The target was a DUF1905 domain-containing protein from the Patescibacteria group. Its site combined an aromatic-rich β-sheet surface with loops carrying a tryptophan and two lysines.

Target sequence: MKVFAIHGKVWKYEGPAGWYFVYVDKKISEKLREEKSAKRVAWGYIQIRAKVGKTSWDTTVFPTKEGPYLLAIKASVRKKEGIDEGDTVRVACTLL

Starting minibinder, 68 residues: SIELFDYLSSLSKKELKKMIKKMRREYEKKQKELKKSGASINEIENASDFYGAVVIHSADAMQELNNQ

The binder's N-terminal segment lay against target R33, W43, P63 and K65, while its third helix ran from target K74 across W19, Y45, F62, F21 and Y13. All structures and effects on binding were computed with a model, not measured. Each mutant was made from, and compared with, the best design so far, called the incumbent.

## Mutant 1

The replacements were R25K/N46D/F50A/H57N. Binder N46 had hydrogen-bonded to target K74, F50 and H57 had rested on target Y45 and F62 respectively, and R25 had no lasting contact. The set was annotated as affinity-enhancing in the prediction and became the incumbent.

D46 formed a salt bridge with target K74, and binder E64 gained one with target K65. A50 left target Y45, N57 only grazed target residues 62–65, and binder D60 no longer sat near the like-charged target E66. Better charge pairing may have outweighed the lost aromatic packing.

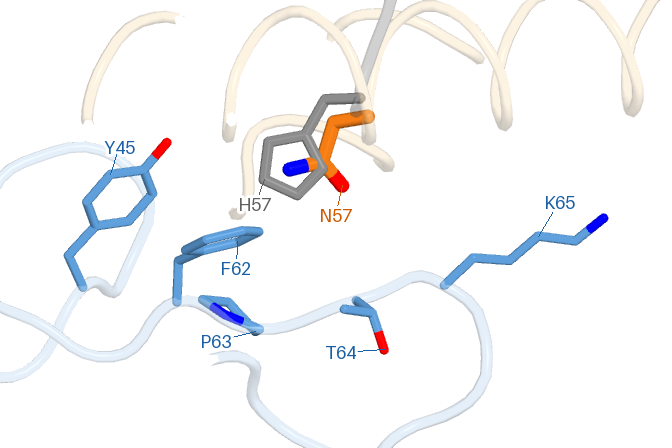
H57N near target Y45, F62 and K65, with the old side chain gray, the new one orange and target residues blue. Throughout, dashed lines are the polar contacts of just the one model drawn; some don't hold up in repeat predictions, and the text doesn't count them.

## Mutant 2

I2V/F5W/Y51V changed residues that had lain against target W43, K65 and W19, respectively. Relative to the incumbent, it made the predicted interaction much weaker. The binder could not be placed reliably, so no contacts were available to explain the loss.

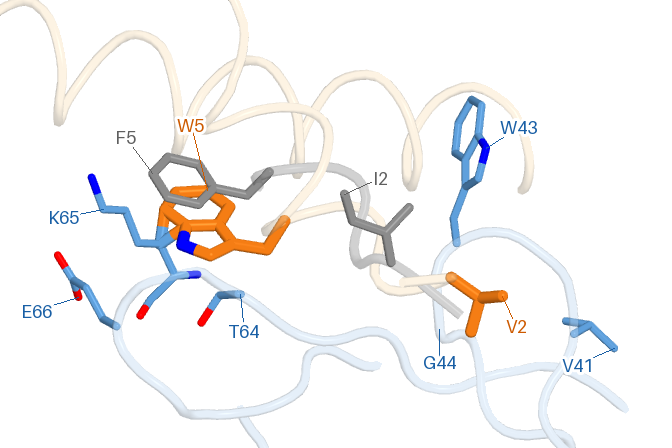
F5W and I2V beside target W43, T64 and K65.

## Mutant 3

In E3D/Y51Q/I56L/E64Q, the glutamates had formed salt bridges with target R33 and K65, Y51 had touched target W19, and I56 had nestled among target W11, Y13 and F21. Modelled against the target, the mutant showed a large loss in affinity.

D3 and L56 kept their partners, with L56 also reaching target L70, but both glutamines made only glancing contact. Losing aromatic packing and a charge pair probably contributed.

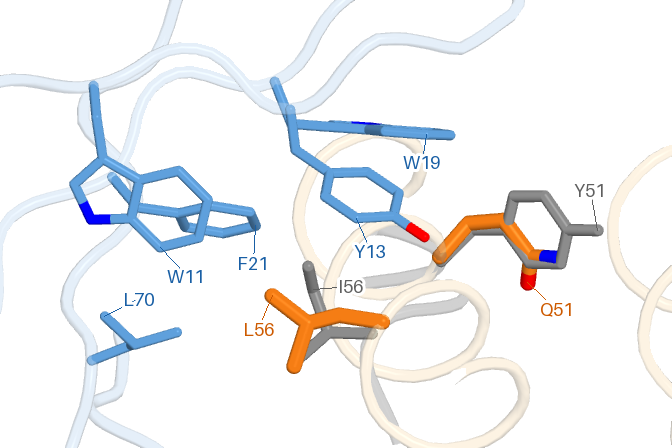
I56L and Y51Q with target W11, Y13, W19, F21 and L70.

## Mutant 4

D46N/S48D/V54S altered the third helix, where D46 had paired with target K74, S48 had hydrogen-bonded to target W19, and V54 had brushed target Y45. The mutant was a keeper, predicted to bind better, and became the incumbent.

The restored N46 hydrogen-bonded to target T59 and the D58 backbone, while D48 preserved the bonds to target W19. Binder N42 gained a bond to that same backbone and packing against target K74, whose salt bridge passed to binder E45. This polar network plausibly outweighed the loss of contact between binder A53 and target Y45, though no single replacement could be credited.

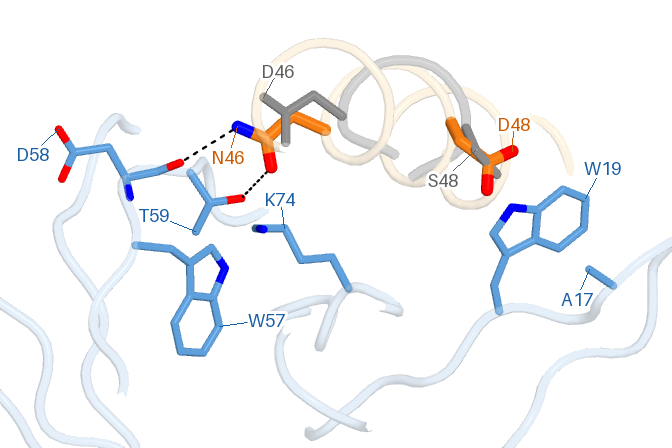
D46N and S48D with target W19, D58, T59 and K74.

## Mutant 5

Before D6E/A50N/G52A, binder A50 had settled against target F62, G52 had skimmed target W19 and F21, and D6 had no regular partner. The predicted binding outlook was strongly negative.

N50 lost the packing on target F62, A52 pressed on target W19, and binder N42 lost its bond to target D58. Extra bulk may have kept the helix from seating closely.

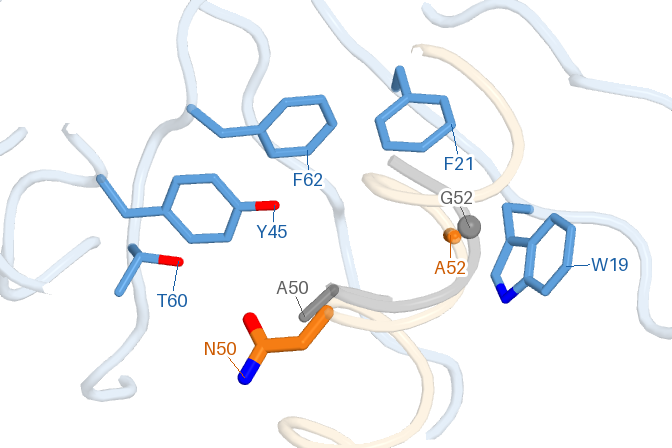
G52A and A50N facing target W19, F21, Y45 and F62.

## Mutant 6

E3K/A53K/E64D replaced the glutamates paired with target R33 and K65, and an alanine lying on target F62. In the model, it rendered the binder far less sticky. No dependable binding arrangement emerged. Lysine could have been repelled by target R33 or been poorly accommodated against the aromatic surface.

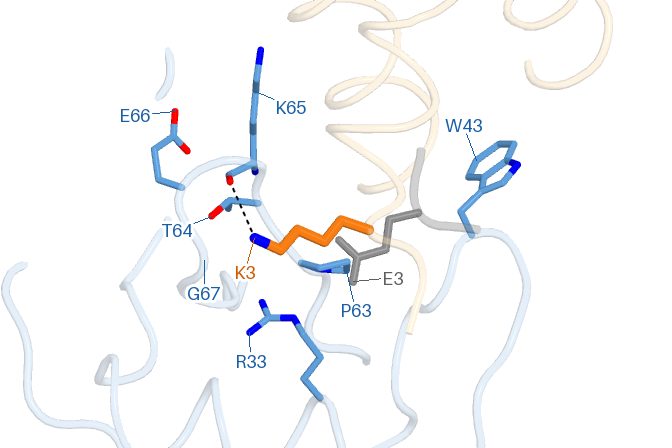
E3K near target R33, W43 and P63.

## Mutant 7

In N42H/D48E/Y51Q, binder N42 had bonded to target D58 and K74, while D48 and Y51 had both engaged target W19. The computed annotation was strongly affinity-reducing. The binder's position was uncertain, leaving the cause open, although Y51Q had also accompanied the loss in mutant 3.

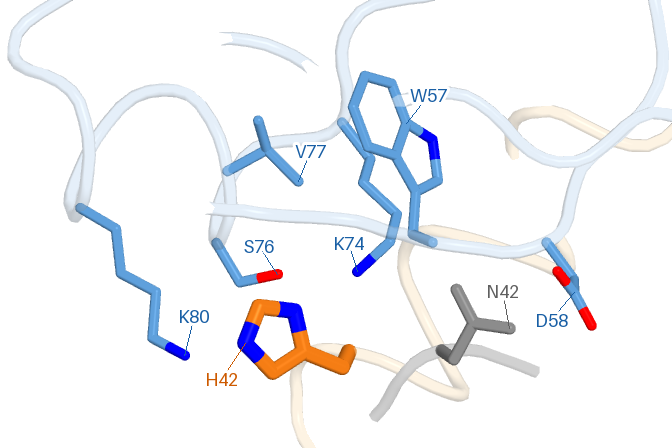
N42H laid onto the earlier design's pose, near target W57, D58 and K74.

## Mutant 8

F5W/E45N/A50Y changed the residues touching target K65, the K74–S76 stretch and F62, respectively. Compared with the incumbent, the modelled interaction was much weaker, and no trustworthy complex formed. Asparagine could not supply the salt bridge to target K74, and tyrosine may have crowded the sheet.

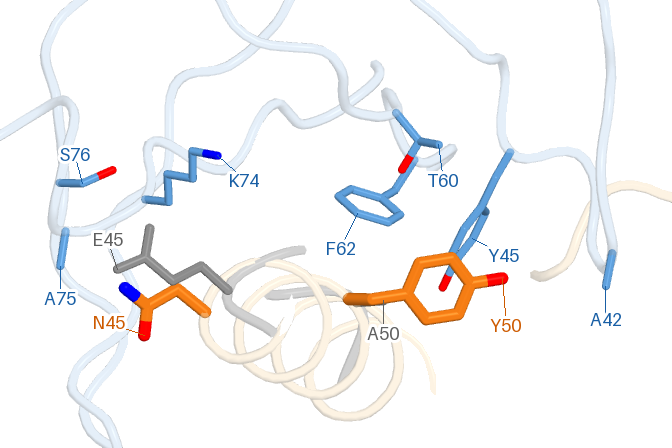
E45N and A50Y with target Y45, F62 and K74–S76.

## Mutant 9

K25R/D48S/A50F/N57H restored starting residues, leaving only V54S. D48 had bonded to target W19, A50 had touched target F62, N57 had grazed target P63–K65, and K25 had no stable contact. The calculation gave a loss in affinity.

F50 and H57 regained their original packing, but binder D60 again approached target E66, and binder E45 lost its salt bridge. The polar contacts apparently mattered more than the rings, and V54S alone did not reproduce the incumbent's advantage.

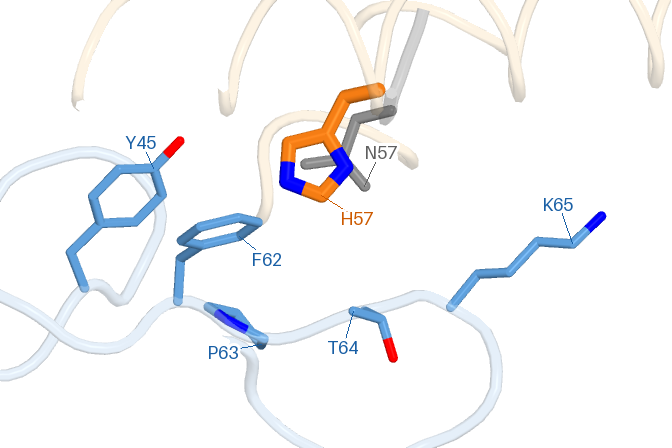
N57H beside target Y45 and F62–K65.

## Mutant 10

I2N/D48S/A50H replaced partners of target W43, W19 and F62, respectively. This mutant was one to drop, expected to bind far worse.

N2 moved to target P63 and T64, while binder E3 left target R33 for W43. S48 kept its hydrogen bonds, and H50 leaned on target Y45. Removing the hydrophobic isoleucine may have let the N-terminus rearrange at the cost of a salt bridge.

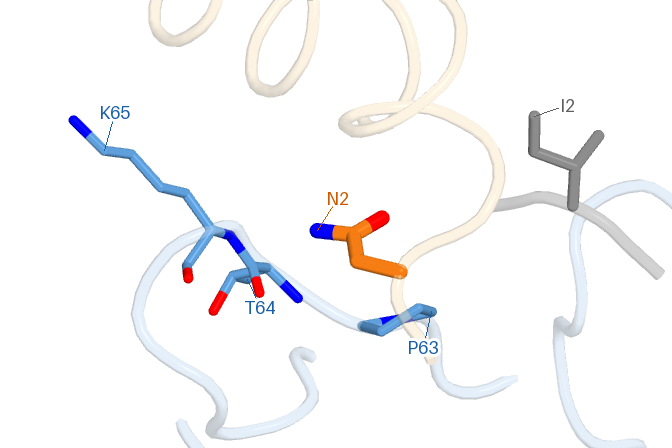
I2N near target P63, T64 and K65, with the old binder laid onto the new pose.

## Mutant 11

In E3T/K18A/V55N, binder E3 had paired with target R33, V55 had sat against target Y13 and W19, and K18 had no persistent contact. The computed outlook for binding was strongly negative.

T3 lost the salt bridge, and N55 scarcely reached the rings. New hydrogen bonds from binder S54 and N57 to target Y45 and P63 seemingly could not compensate.

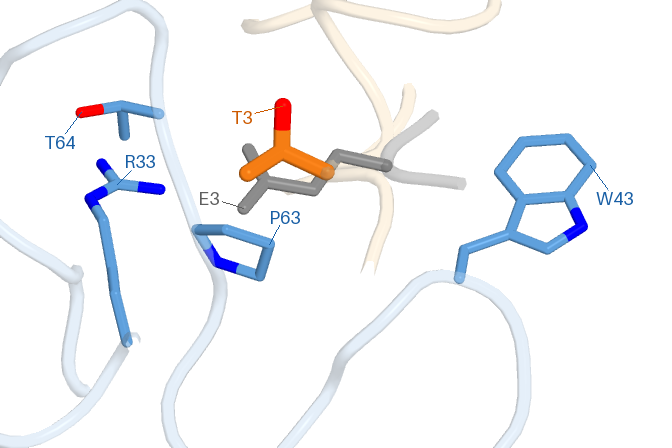
E3T with target R33, W43 and P63.

## Mutant 12

E3D/L4E/Y7L/A53F changed the partner of target R33, two residues lining target W43, and the alanine on target F62. It left the binder far less sticky in the prediction.

The binder shifted, and D3 made no salt bridge. F53 reached target Y45, F62 and L70, but its bulk may have displaced the helix, since binder N42 and E45 both lost packing.

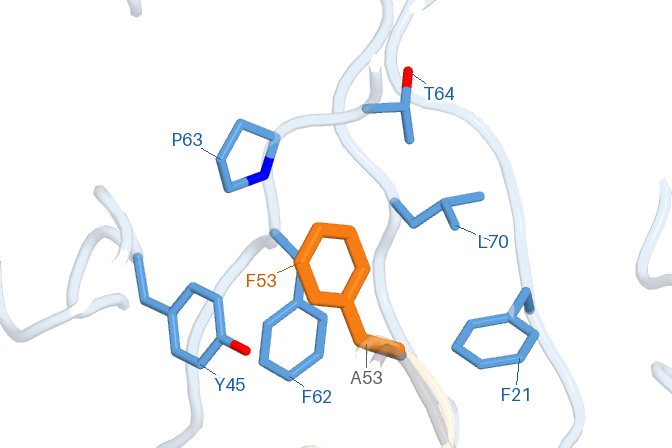
A53F among target F21, Y45, F62 and L70.

## Mutant 13

Before E45M/G52Q/D60E/E64R, binder E45 had held target K74–S76, G52 had lain near target W19 and F21, and D60 and E64 had contacted target K65. The set was annotated as sharply reducing predicted affinity. The model found no convincing placement. Removing the acidic partners of both target lysines and enlarging the glycine were plausible causes.

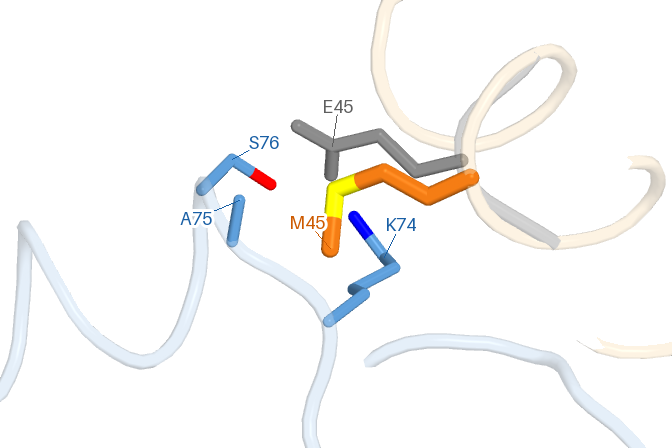
E45M laid onto the earlier design's pose, beside target K74, A75 and S76.

## Mutant 14

L4Q/N42T/I56T replaced the leucine on target W43, the asparagine linking target D58 and K74, and the isoleucine among target W11, Y13 and F21. Against the incumbent, the computed interaction was much weaker. The bound geometry was unresolved, but making two hydrophobic contacts polar probably suited these aromatic patches poorly.

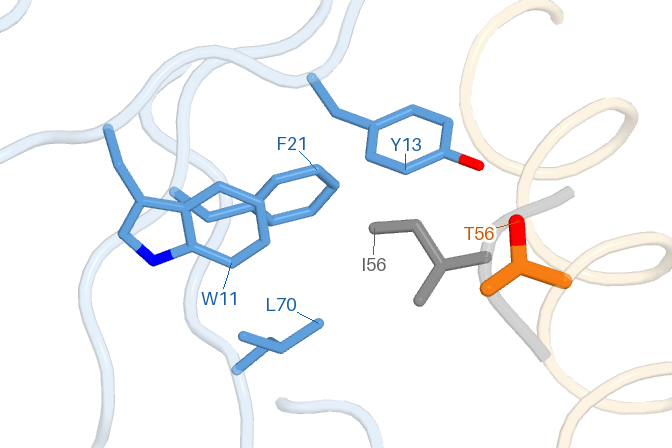
I56T laid onto the earlier design's pose, with target W11, Y13, F21 and L70.

## Mutant 15

In E3P/F5V/Y7F, the old residues had engaged target R33 and P63, K65, and W43, respectively. The mutant registered a large loss in predicted affinity.

All three new side chains still packed against the target, but proline could not pair with target R33. That loss, with loosened contacts at binder N42 and N46, offered a likely explanation.

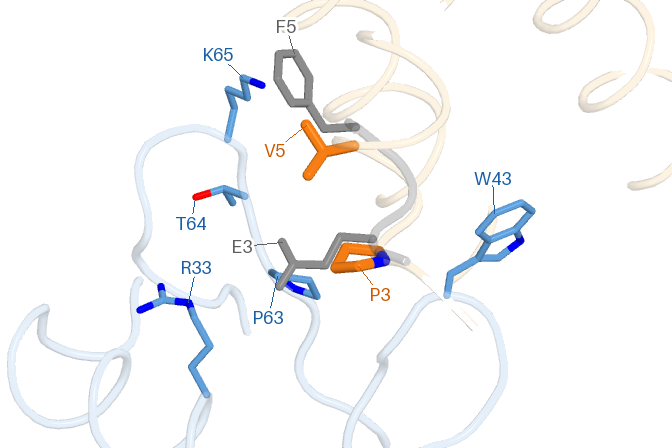
E3P and F5V near target R33, P63, T64 and K65.

## Mutant 16

E3Q/N46L/D49I replaced the glutamate paired with target R33, the asparagine bonded to target D58 and T59, and the aspartate against target A72 and K74. It was dropped, with far worse binding predicted.

Each position retained some packing, but Q3 lost the salt bridge, L46 the hydrogen bonds, and I49 the contact with target K74. Shape alone appeared insufficient at these polar positions.

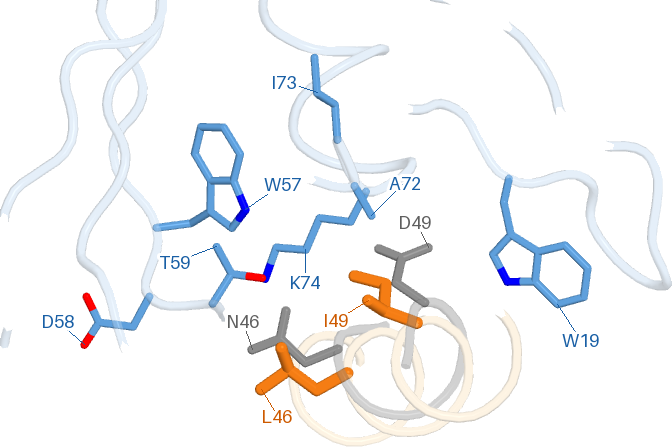
D49I and N46L with target D58, T59, A72 and K74.

## Mutant 17

Before I2W/N42D/N46S/G52M, binder I2 had touched target W43, both asparagines had bonded to the target D58 backbone, and G52 had skirted target W19 and F21. The modelled binding outlook was strongly negative, with no well-defined complex. Aspartate would normally lack asparagine's side-chain hydrogen-bond donor, and methionine may not have fitted in place of glycine.

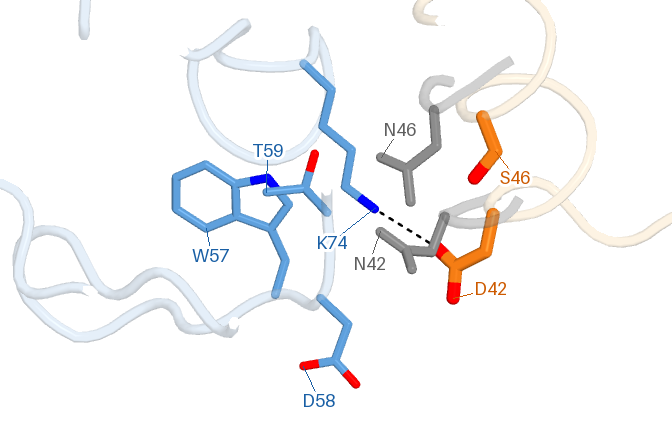
N42D and N46S beside target W57, D58, T59 and K74.

## Mutant 18

In I41W/D48S/A59F, binder I41 had no consistent partner, D48 had bonded to target W19, and A59 had brushed target Y13. The replacements were predicted to make the binder far less sticky.

Contacts at those positions stayed the same and did not explain the result. Elsewhere, binder N42 lost its bond to target D58 and its packing on target K74, suggesting an indirect effect.

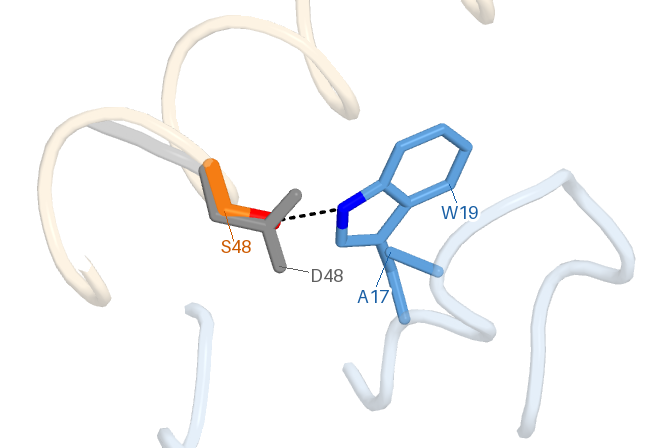
D48S next to target A17 and W19.

## Mutant 19

D6E/M19E/G52A changed two residues without lasting target contacts and the glycine close to target W19 and F21. The model's annotation was strongly affinity-reducing.

As in mutant 5, A52 met target W19 while binder N42 lost contacts, and here binder E45 also lost its salt bridge. Even a methyl group may have been too large, although both mutants shared D6E, and M19E could have disturbed the binder's fold.

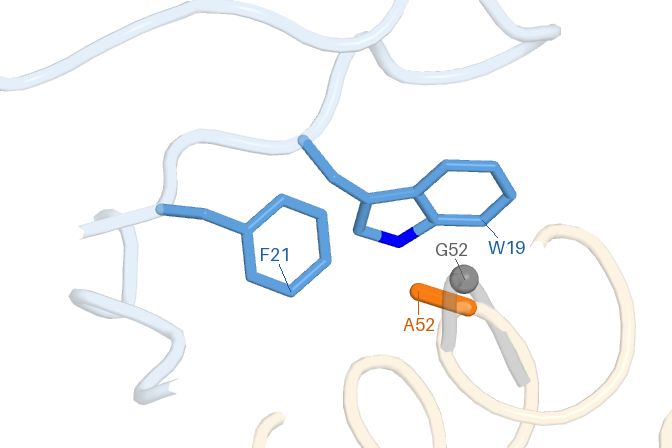
G52A facing target W19 and F21.

## The resulting design

Mutant 4 was the best overall, differing from the start by R25K/S48D/F50A/V54S/H57N. It was predicted to bind far better than the starting design, and its interface was modelled with confidence.

Final sequence: SIELFDYLSSLSKKELKKMIKKMRKEYEKKQKELKKSGASINEIENADDAYGASVINSADAMQELNNQ

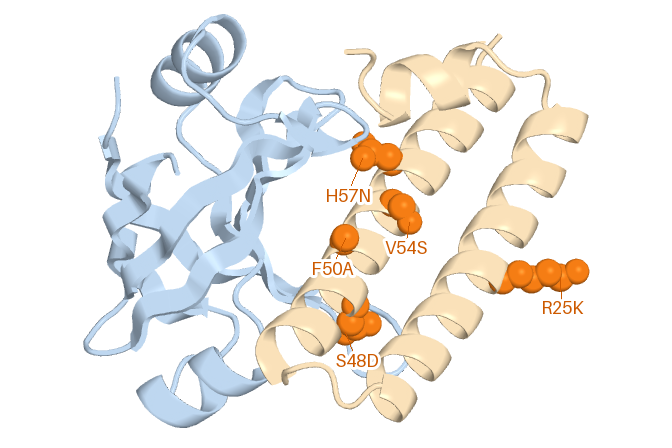
The whole final complex, with the target pale blue, the binder pale orange and side chains that differ from the start as orange spheres.

Because replacements always came in groups, preferences at single positions remained inferences. Near the binder's N-terminus, the predictions favored glutamate at 3 for target R33, and hydrophobic or aromatic residues at 2, 4 and 7 around target W43. On the third helix, they favored Y51, V55 and I56 covering the patch formed by target W11, Y13, W19 and F21.

They also favored a polar network, with binder N42 and N46 bonding along target D58 and T59, and binder D48 bonding to target W19. Acidic side chains suited the target's lysines, with binder E45 and D49 at K74, and binder D60 and E64 at K65. Where the helix crossed the sheet, small residues fared best, namely binder A50, G52 and A53.

The predictions argued against enlarging those small residues, making the hydrophobic contacts polar, removing the acidic partners of target R33, K65 and K74, or bringing an acid close to target E66. Added local packing repeatedly failed to compensate when contacts around binder N42 and E45 were lost.